# Editing an antibody Fv against a dual specificity protein phosphatase

The starting design is an antibody Fv that rests against a dual specificity protein phosphatase using both of its variable domains. None of these binders has been made or assayed, so all structures and binding outcomes are computed predictions.

Target sequence: MPHTRDDSSPTSSAGSPDSYETPALADLQRLIWFRGGSDNHVDQVWPNIYLGDAWAARCKTTLQSLNITHILNAADGPYSINTGARYYKDLQIEYFGVEAFDDPSFDLSIFFYDAANFIGKALNTSGGKVFVHCAMGVSRSASLVLAFLMIHKNMTLVDALKTVGSHRNICPNTGFLSQLRDLDIKLNEERKGNRESAGKEL

Starting design: VH: QVQLVQSGGGVVQPGRSLKLSCLASGYTVTSFYMNWVKQRPGRGLEWIGRIVPGSSVTHYNQDFKDRFTISRDKSKNTLYLQMNSLRPEDTAVYYCARGLDRFPDDWGQGTLVTVSS VL: DIQMTQSPSTLSASVGDRVTITCKASENVFRYLSWYQQKPGKAPKLLIYGATILHTGVPSRFSGSGSGTDFTLTISSLQPDDFATYYCGQFHKDPQTFGQGTKVEVK

Modelled complex:
């Protein structure tokens, strides 16, 4: 439960699909300021989805204890978090690497759908559990989990932020929030269009 | 082996310029955040700025932005700090550092710059 | 600019002691906090990033805790190699800023 005197989040948008409007960037940043989540190396943020840092990614005993079957590395690269399928070959883990940088100028949005599809594939696998991580597990990886919830679980950005944020204290950078905001606008317009088409066929 | 080897320091008069170099080996300088950090003798650390991986985007501490410029040359695998209009308070050891993320994690050995009148 | 305040400025300790250094940020930096060790004449060395994540090759006697504005570096059992100056640094907002340092010296 976040601090009650800091209830400045956009409260009505998430609960009413017809009235939902994507909040301004400043309101999204205010929503993230709530400290209702955990700060562990790895946290479960959705059924069978775990979000965490590079320490957890390198700790095979932790990954085994959680029965992780899929890993999405949002900080992939030879001089970044260079784990890869080879590092995990003795654990029989499906691996997907995204070479992203935690900078407002980096276009993470080009990976939103591919990452969301990998997460979705993991959840559709019997016994599937996906670990999504970057260096600190609060920006790059968090943004990709949010994109998954918006794309494949039909959540608004506000709902996705509240859901993930209640389990882990995340802080996507301002560029990633803006890119997620753009995705939210696009998805919301698609949902409105579908409802308007269905209404006209009466 | 991953290393940052610094050069280009020395003693200069106020008002002059210096260009510090930071040669990377074992990795490509454009693949990481690259930082410059200042440390005056017996003092703490002061961040000058960074350059973003895969781009020419730079971020500066406003205290240095008007006189200092960060650049790199991919063909020489070298990071640079151009220091203009040097002042006695610029006397310091200057570190280059790459970053796994925006923060410095692998540091060069430091380069002493002495500005004396 | 975000001000980083370390305490204490100087700490006298013996080998085997548990050492605790604190760092307070003037505003929320979330987990964007690193700890560095520096010995005289040497470059700083990263110990911990993201407030709690131990950098590769750093001994497990080092640990970090905290988030938001209050952070702690702990050395569980001080070793002779640990006498040095320690700095916290935030990288949430530019300019990145560092604490003024804590010198850990022989008692």
């Amino acid at each position: 439960m976040p601090h009650t005197r800091d209830d400045s989040s956009p409260t009505s948008s998430a609960g009413s699909p017809d009235s939902y409007e994507t909040p301004a960037l400043a309101d999204l940043q205010r929503l993230i300021w709530f400290r209702g989540g955990s700060d562990n190396h790895v946290d479960q943020v959705w059924p069978n989805i775990y979000l965490g840092d590079a320490w957890a990614a390198r700790c095979k005993t932790t990954l085994q204890s959680l029965n992780i079957t899929h890993i999405l590395n949002a900080a992939d690269g030879p001089y970044s978090i260079n784990t890869g399928a080879r590092y995990y070959k003795d654990l029989q883990i499906e691996y997907f690497g995204v070479e992203a940088f935690d900078d407002p100028s980096f276009d993470l949005s080009i990976f939103f759908y591919d990452a969301a599809n990998f997460i979705g594939k993991a959840l559709n696998t019997s016994g599937g559990k996906v670990f999504v991580h970057c260096a600190m597990g609060v920006s790059r990886s968090a943004s990709l989990v949010l994109a998954f919830l918006m794309i494949h679980k039909n959540m608004t950005l506000v709902d996705a932020l509240k859901t993930v944020g209640s389990h882990r204290n995340i802080c996507p950078n301002t560029g990633f929030l803006s890119q997620l905001r753009d995705l939210d606008i696009k998805l919301n317009e698609e949902r409105k269009g579908n409802r308007e088409s269905a209404g006209k066929e009466l | 082996q991953v290393q940052l080897v610094q050069s280009g320091g020395g003693v200069v008069q106020p008002g002059r310029s210096l260009k510090l170099s930071c040669l990377a080996s074992g990795y490509t300088v454009t693949s990481f955040y690259m930082n410059w950090v200042k440390q005056r003798p017996g003092r703490g650390l002061e961040w000058i700025g960074r350059i973003v991986p895969g781009s020419s985007v730079t971020h500066y501490n406003q205290d240095f932005k008007d006189r200092f410029t960060i650049s790199r040359d991919k063909s020489k695998n070298t990071l640079y700090l151009q220091m203009n209009s040097l002042r006695p308070e610029d006397t310091a050891v200057y570190y280059c550092a790459r970053g796994l993320d925006r923060f410095p994690d692998d540091w060069g050995q430091g380069t002493l710059v002495t500005v004396s009148s | 600019d975000i001000q980083m305040t370390q305490s204490p400025s100087t700490l006298s300790a013996s080998v085997g002691d548990r050492v605790t250094i604190t760092c307070k940020a003037s505003e929320n930096v979330f987990r964007y906090l690193s700890w560095y060790q520096q010995k005289p004449g040497k470059a700083p060395k990263l110990l911990i990033y993201g407030a709690t994540i131990l950098h590769t090759g750093v001994p497990s006697r080092f640990s970090g805790s905290g988030s938001g504005t209050d952070f702690t570096l702990t050395i569980s059992s001080l070793q002779p190699d640990d006498f040095a100056t320690y700095y916290c640094g935030q990288f949430h907002k530019d300019p990145q800023t560092f604490g003024q340092g804590t010198k850990v010296e022989v008692k």

Binder residues carry H: for the heavy chain or L: for the light chain, and target residues have no prefix. Numbering is sequential along each chain and follows no antibody scheme.

The first two heavy-chain loops lie against Y79, F101 and D103. In CDR-H3, H:D101 forms a salt bridge with R140, as H:R102 does with D102. The light chain covers W33, D53, M136 and C171. Each step edits the best design so far, called the template.

## Step 1

Problem: Summarise the binding consequence of H to F at position L:92.

Solution: Enhanced binding is predicted. In CDR-L3, histidine only grazes C171, whereas phenylalanine settles against it. A larger, nonpolar ring plausibly suits this hydrophobic patch. Elsewhere, H:V57 meets S105, and L:R31 loses its hydrogen bond to the M136 backbone. The edit joins the template.

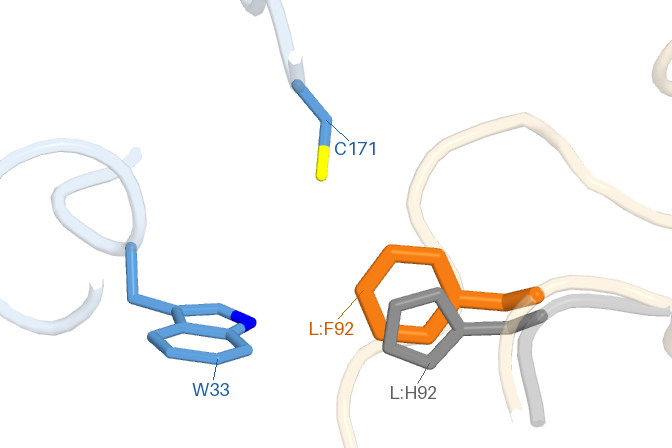
H to F at position L:92 near W33 and C171, with the old side chain gray, the new one orange and target residues blue. The close-ups each come from a single predicted structure, whose polar contacts are dashed; the text follows the consensus of the predictions, so the two can differ.

## Step 2

Problem: Is weaker binding than the template's expected from D to R at position H:101 together with F to W at position L:30?

Solution: Yes, far weaker binding is predicted. In the template, H:D101 pairs with R140, and L:F30 in CDR-L1 nestles against I32, W33 and C171. The variant cannot be placed reliably, so its contacts are unknown. Arginine might repel R140, and tryptophan might crowd its patch, but this step cannot separate the edits. Both are dropped.

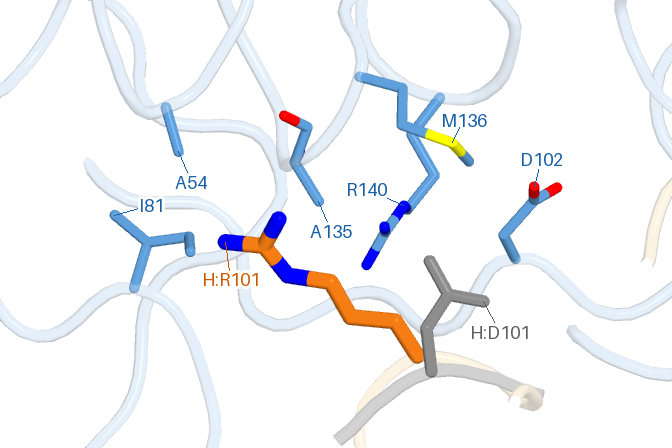
D to R at position H:101, with the variant laid onto the template's pose near D102, A135, M136 and R140.

## Step 3

Problem: Is T to N at position L:52 an upgrade?

Solution: Yes, a predicted upgrade. Threonine in CDR-L2 hardly reaches the target's H41, while asparagine lies against it. The longer polar side chain may fit better beside the histidine ring. The edit is carried forward.

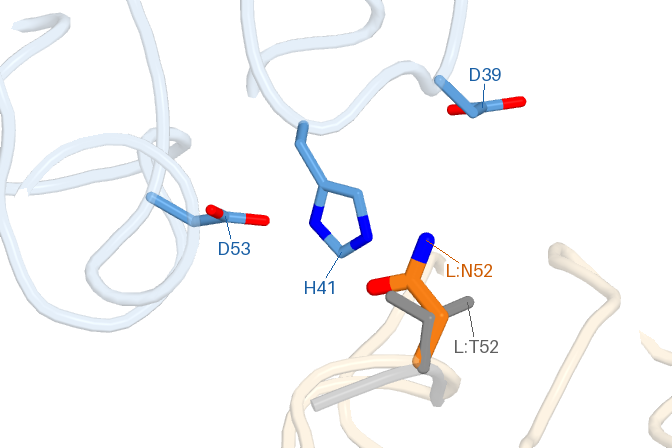
T to N at position L:52, with the target's D39, H41 and D53.

## Step 4

Problem: Summarise what D to H at position H:101 does to binding.

Solution: Greatly reduced binding is predicted. Aspartate bridges to R140 despite lying near the similarly charged D102. Histidine instead hydrogen-bonds to D102, and the binder adopts a different pose. This suggests that the negative charge helps anchor CDR-H3, outweighing any repulsion from D102. The template keeps aspartate.

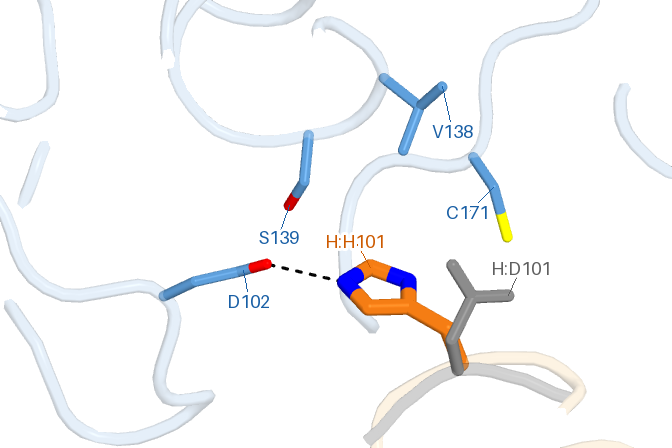
D to H at position H:101, with the old binder laid onto the new pose near D102, V138, S139 and C171.

## Step 5

Problem: Is Y to F at position H:33, combined with L to E at position H:100, expected to weaken binding?

Solution: No, better binding is expected. In CDR-H1, phenylalanine keeps tyrosine's contacts with F101 and D103 but gives up the hydrogen bond to the D102 backbone. In CDR-H3, glutamate rests on S80 as leucine does and adds a salt bridge to R140. The framework residue L:Y49 also gains contact with M136. This step alone cannot assign the credit, and both edits enter the template.

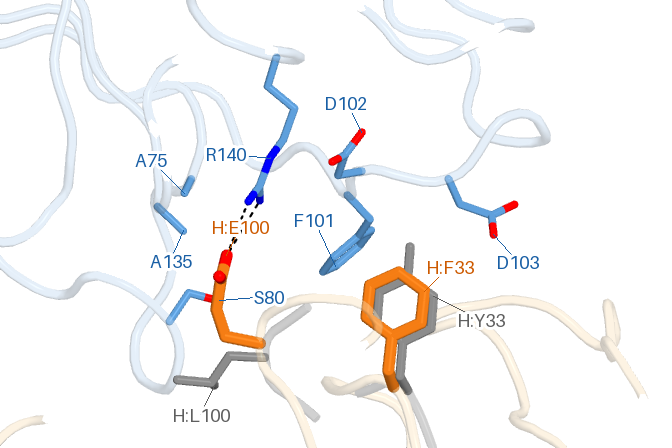
Y to F at position H:33 and L to E at position H:100, with S80, F101, D102, D103 and R140.

## Step 6

Problem: Is E to L at position H:100 an upgrade?

Solution: No, the prediction is more of a sidegrade. Restoring leucine removes this position's bridge to R140 and preserves contact with S80. The light chain adjusts too: L:R31 trades contacts with D39 for bonds to D53 and the M136 backbone, L:N52 regains H41, and L:Y32 eases away from C171.

Since the glutamate appears dispensable, the gain in step 5 probably comes from H:F33, although the contacts do not show why losing the hydroxyl helps. The template retains H:E100.

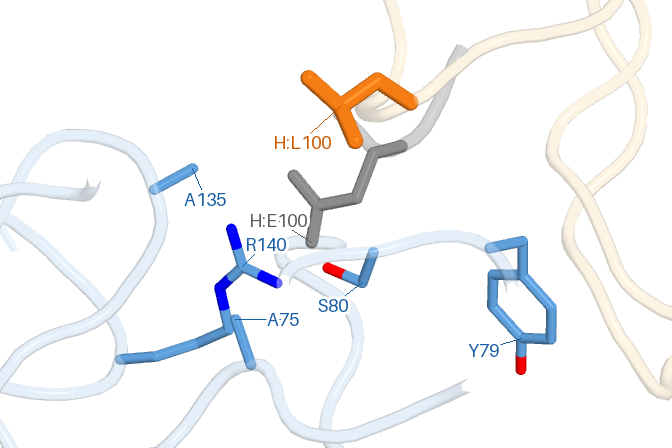
E to L at position H:100, with Y79, S80 and R140.

## Step 7

Problem: Summarise the binding consequence of D to E at position H:101.

Solution: Essentially unaltered binding is predicted. Glutamate keeps the bridge to R140, remains near D102 and additionally reaches A135. Read alongside the histidine and arginine variants, this suggests that negative charge matters more here than exact length. The template is unchanged.

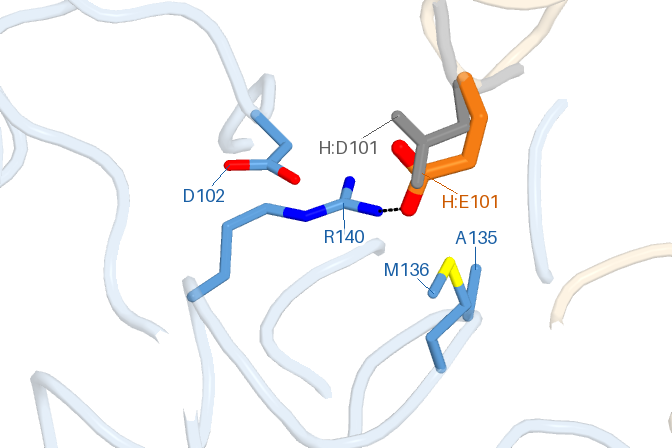
D to E at position H:101, with D102, A135, M136 and R140.

## Step 8

Problem: Is weaker binding expected after G to A at position H:26?

Solution: No, comparable binding is predicted. Glycine in CDR-H1 only brushes Y79, while alanine hydrogen-bonds to it through its own backbone. Meanwhile, the framework residue L:S67 loses its hydrogen bond to D39. These changes may cancel, or both may matter little. Glycine stays.

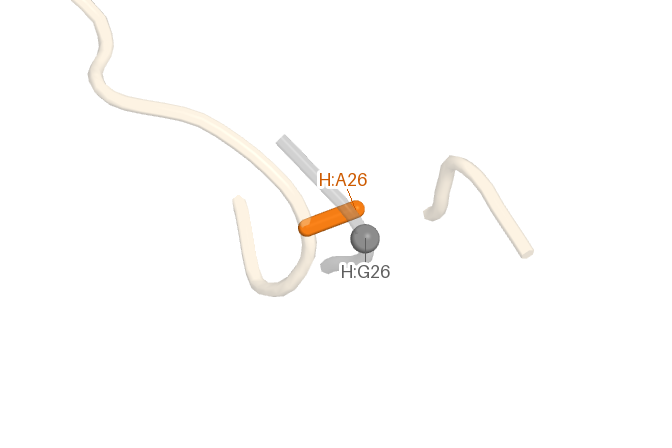
G to A at position H:26, with no target residue near enough to draw.

## Step 9

Problem: Is T to E at position H:28 an upgrade?

Solution: No, it is modelled as a sidegrade. Threonine in CDR-H1 skims Y79, and glutamate finds no lasting partner. The position seems to lie at the rim of the interface, where a charge can remain in water at little cost. The edit is not kept.

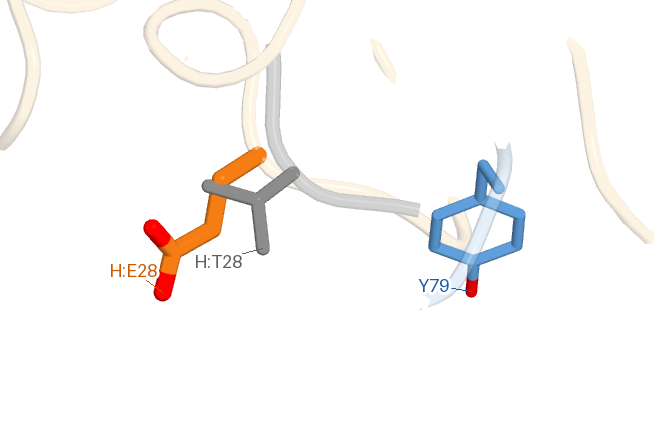
T to E at position H:28, with Y79.

## Step 10

Problem: Summarise how F to P at position H:33 affects binding.

Solution: Reduced binding is predicted. Phenylalanine spans F101 and D103, but proline reaches only F101. Nearby, H:F32 gains contact with F101, while H:V57 parts from S105. The smaller side chain probably covers this target loop less well, and proline may also constrain the CDR-H1 backbone. Phenylalanine remains in the template.

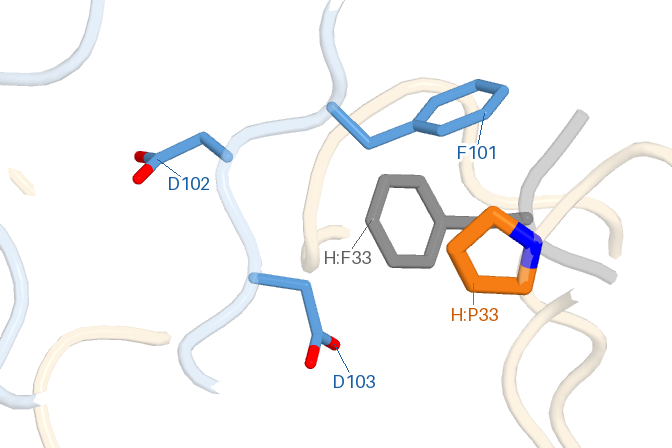
F to P at position H:33, with F101, D102 and D103.

## Step 11

Problem: Would weaker binding be expected from S to D at position H:31 plus F to S at position H:33?

Solution: Yes, weaker binding is predicted. In CDR-H1, H:S31 lightly touches Y79 and F101, whereas aspartate holds no consistent contact. Serine at H:33 keeps F101 but loses D103, and H:R102 gains a hydrogen bond to the D102 backbone. The resemblance to step 10 points toward the missing ring, though the aspartate may contribute. Neither edit is kept.

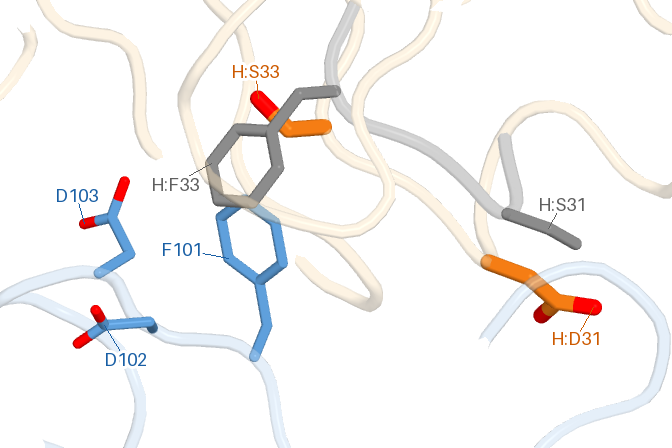
S to D at position H:31 and F to S at position H:33, with F101, D102 and D103.

## Step 12

Problem: Is Y to N at position L:32 an upgrade?

Solution: No, a sidegrade is predicted. Tyrosine in CDR-L1 lies against M136, V138 and C171 and hydrogen-bonds to the C171 backbone. Asparagine makes only glancing contact with M136 and C171. The contacts do not explain why this loss costs so little. The template keeps tyrosine.

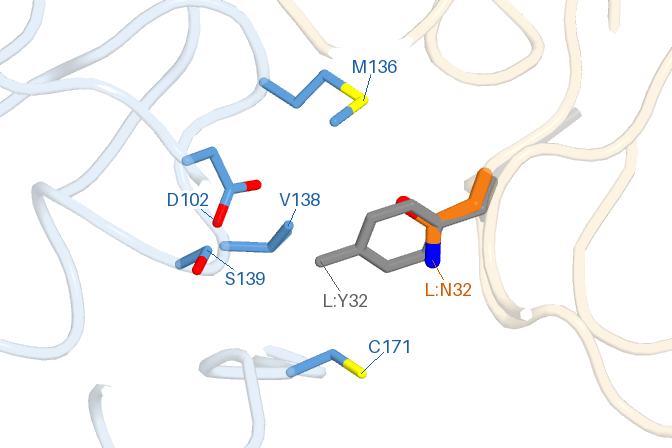
Y to N at position L:32, with M136, V138 and C171.

## Step 13

Problem: Summarise the binding consequence of I to G at position L:53.

Solution: Reduced binding is predicted. Isoleucine in CDR-L2 fits against the target's D53 and M136, and glycine has no side chain to take its place. In addition, L:Y49 loses A135 and M136, and L:R31 sits less snugly on D39, although H:R102 gains a hydrogen bond to the D102 backbone. Isoleucine therefore seems to support the surrounding packing as well as its own. The edit is discarded.

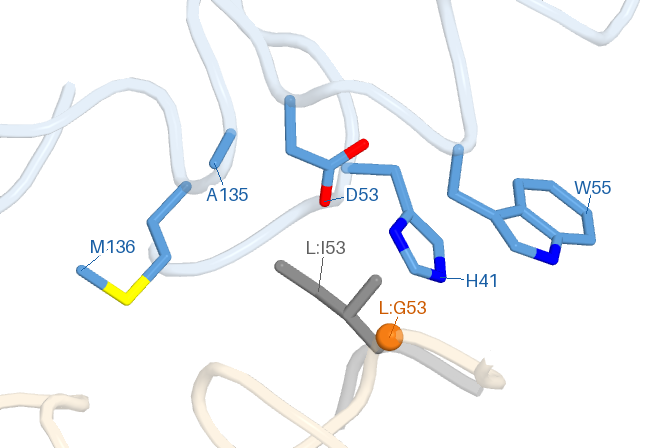
I to G at position L:53, with the target's D53, W55, A135 and M136.

## Step 14

Problem: Is F to Q at position L:30, together with I to M at position L:53, expected to weaken binding?

Solution: Yes, weaker binding is expected. Glutamine retains C171 but loses phenylalanine's contacts with I32 and W33. Methionine keeps the target's D53 but exchanges M136 for W55. Elsewhere, L:S67 loses its hydrogen bond to D39, and H:R102 gains one to the D102 backbone. Either disturbance of hydrophobic packing could account for the result. The template stays as it is.

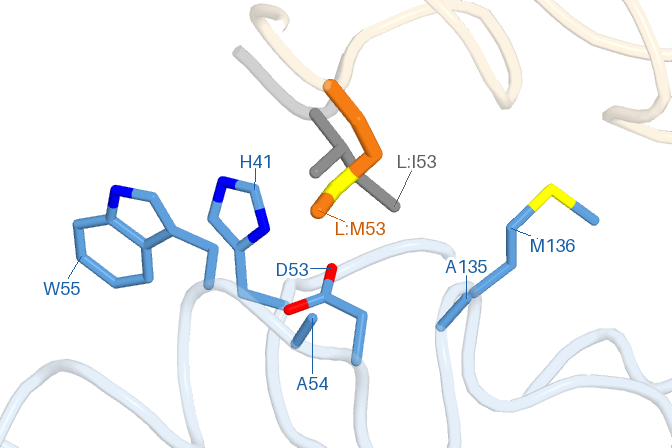
I to M at position L:53, with the target's D53, W55 and M136.

## The best design

The overall best is the template from step 5, which is predicted to bind far better than the starting design and has a confidently modelled interface. It carries H to F at position L:92, T to N at position L:52, Y to F at position H:33 and L to E at position H:100.

Final design: VH: QVQLVQSGGGVVQPGRSLKLSCLASGYTVTSFFMNWVKQRPGRGLEWIGRIVPGSSVTHYNQDFKDRFTISRDKSKNTLYLQMNSLRPEDTAVYYCARGEDRFPDDWGQGTLVTVSS VL: DIQMTQSPSTLSASVGDRVTITCKASENVFRYLSWYQQKPGKAPKLLIYGANILHTGVPSRFSGSGSGTDFTLTISSLQPDDFATYYCGQFFKDPQTFGQGTKVEVK

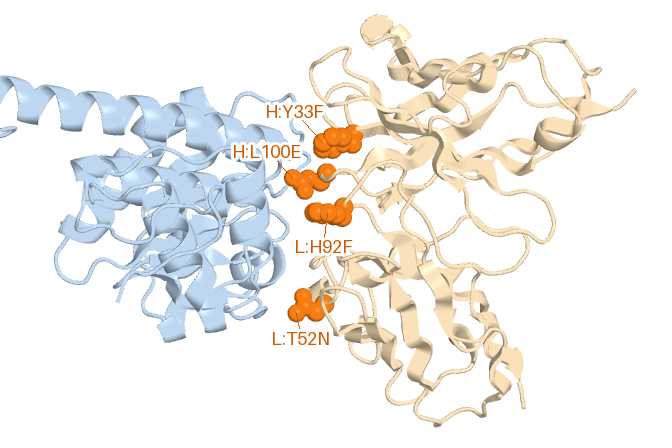
The whole final complex, with the target pale blue, the binder pale orange and side chains that differ from the start as orange spheres.

## What this target wants

The predictions favor an acidic side chain at H:101 facing R140, and either aspartate or glutamate serves. A further bridge from H:100 appears optional. H:R102 pairs with D102 in the final model, though no step tests its importance.

They also favor phenylalanine at H:33, across F101 and D103, and at L:92, which ends up against W33. Isoleucine suits L:53, where it joins L:Y49 and L:F91 around M136. Phenylalanine at L:30 looks worth keeping against I32, W33 and C171, although it is only ever replaced alongside another edit. Asparagine is favored over threonine at L:52, even though its contact with H41 does not persist in the final model.

The predictions argue against losing the negative charge at H:101, replacing the ring at H:33 with a small residue, or removing the side chain at L:53. The edits tried at H:26, H:28 and L:32 make little predicted difference, so a contact gained or lost is not enough by itself to judge a design.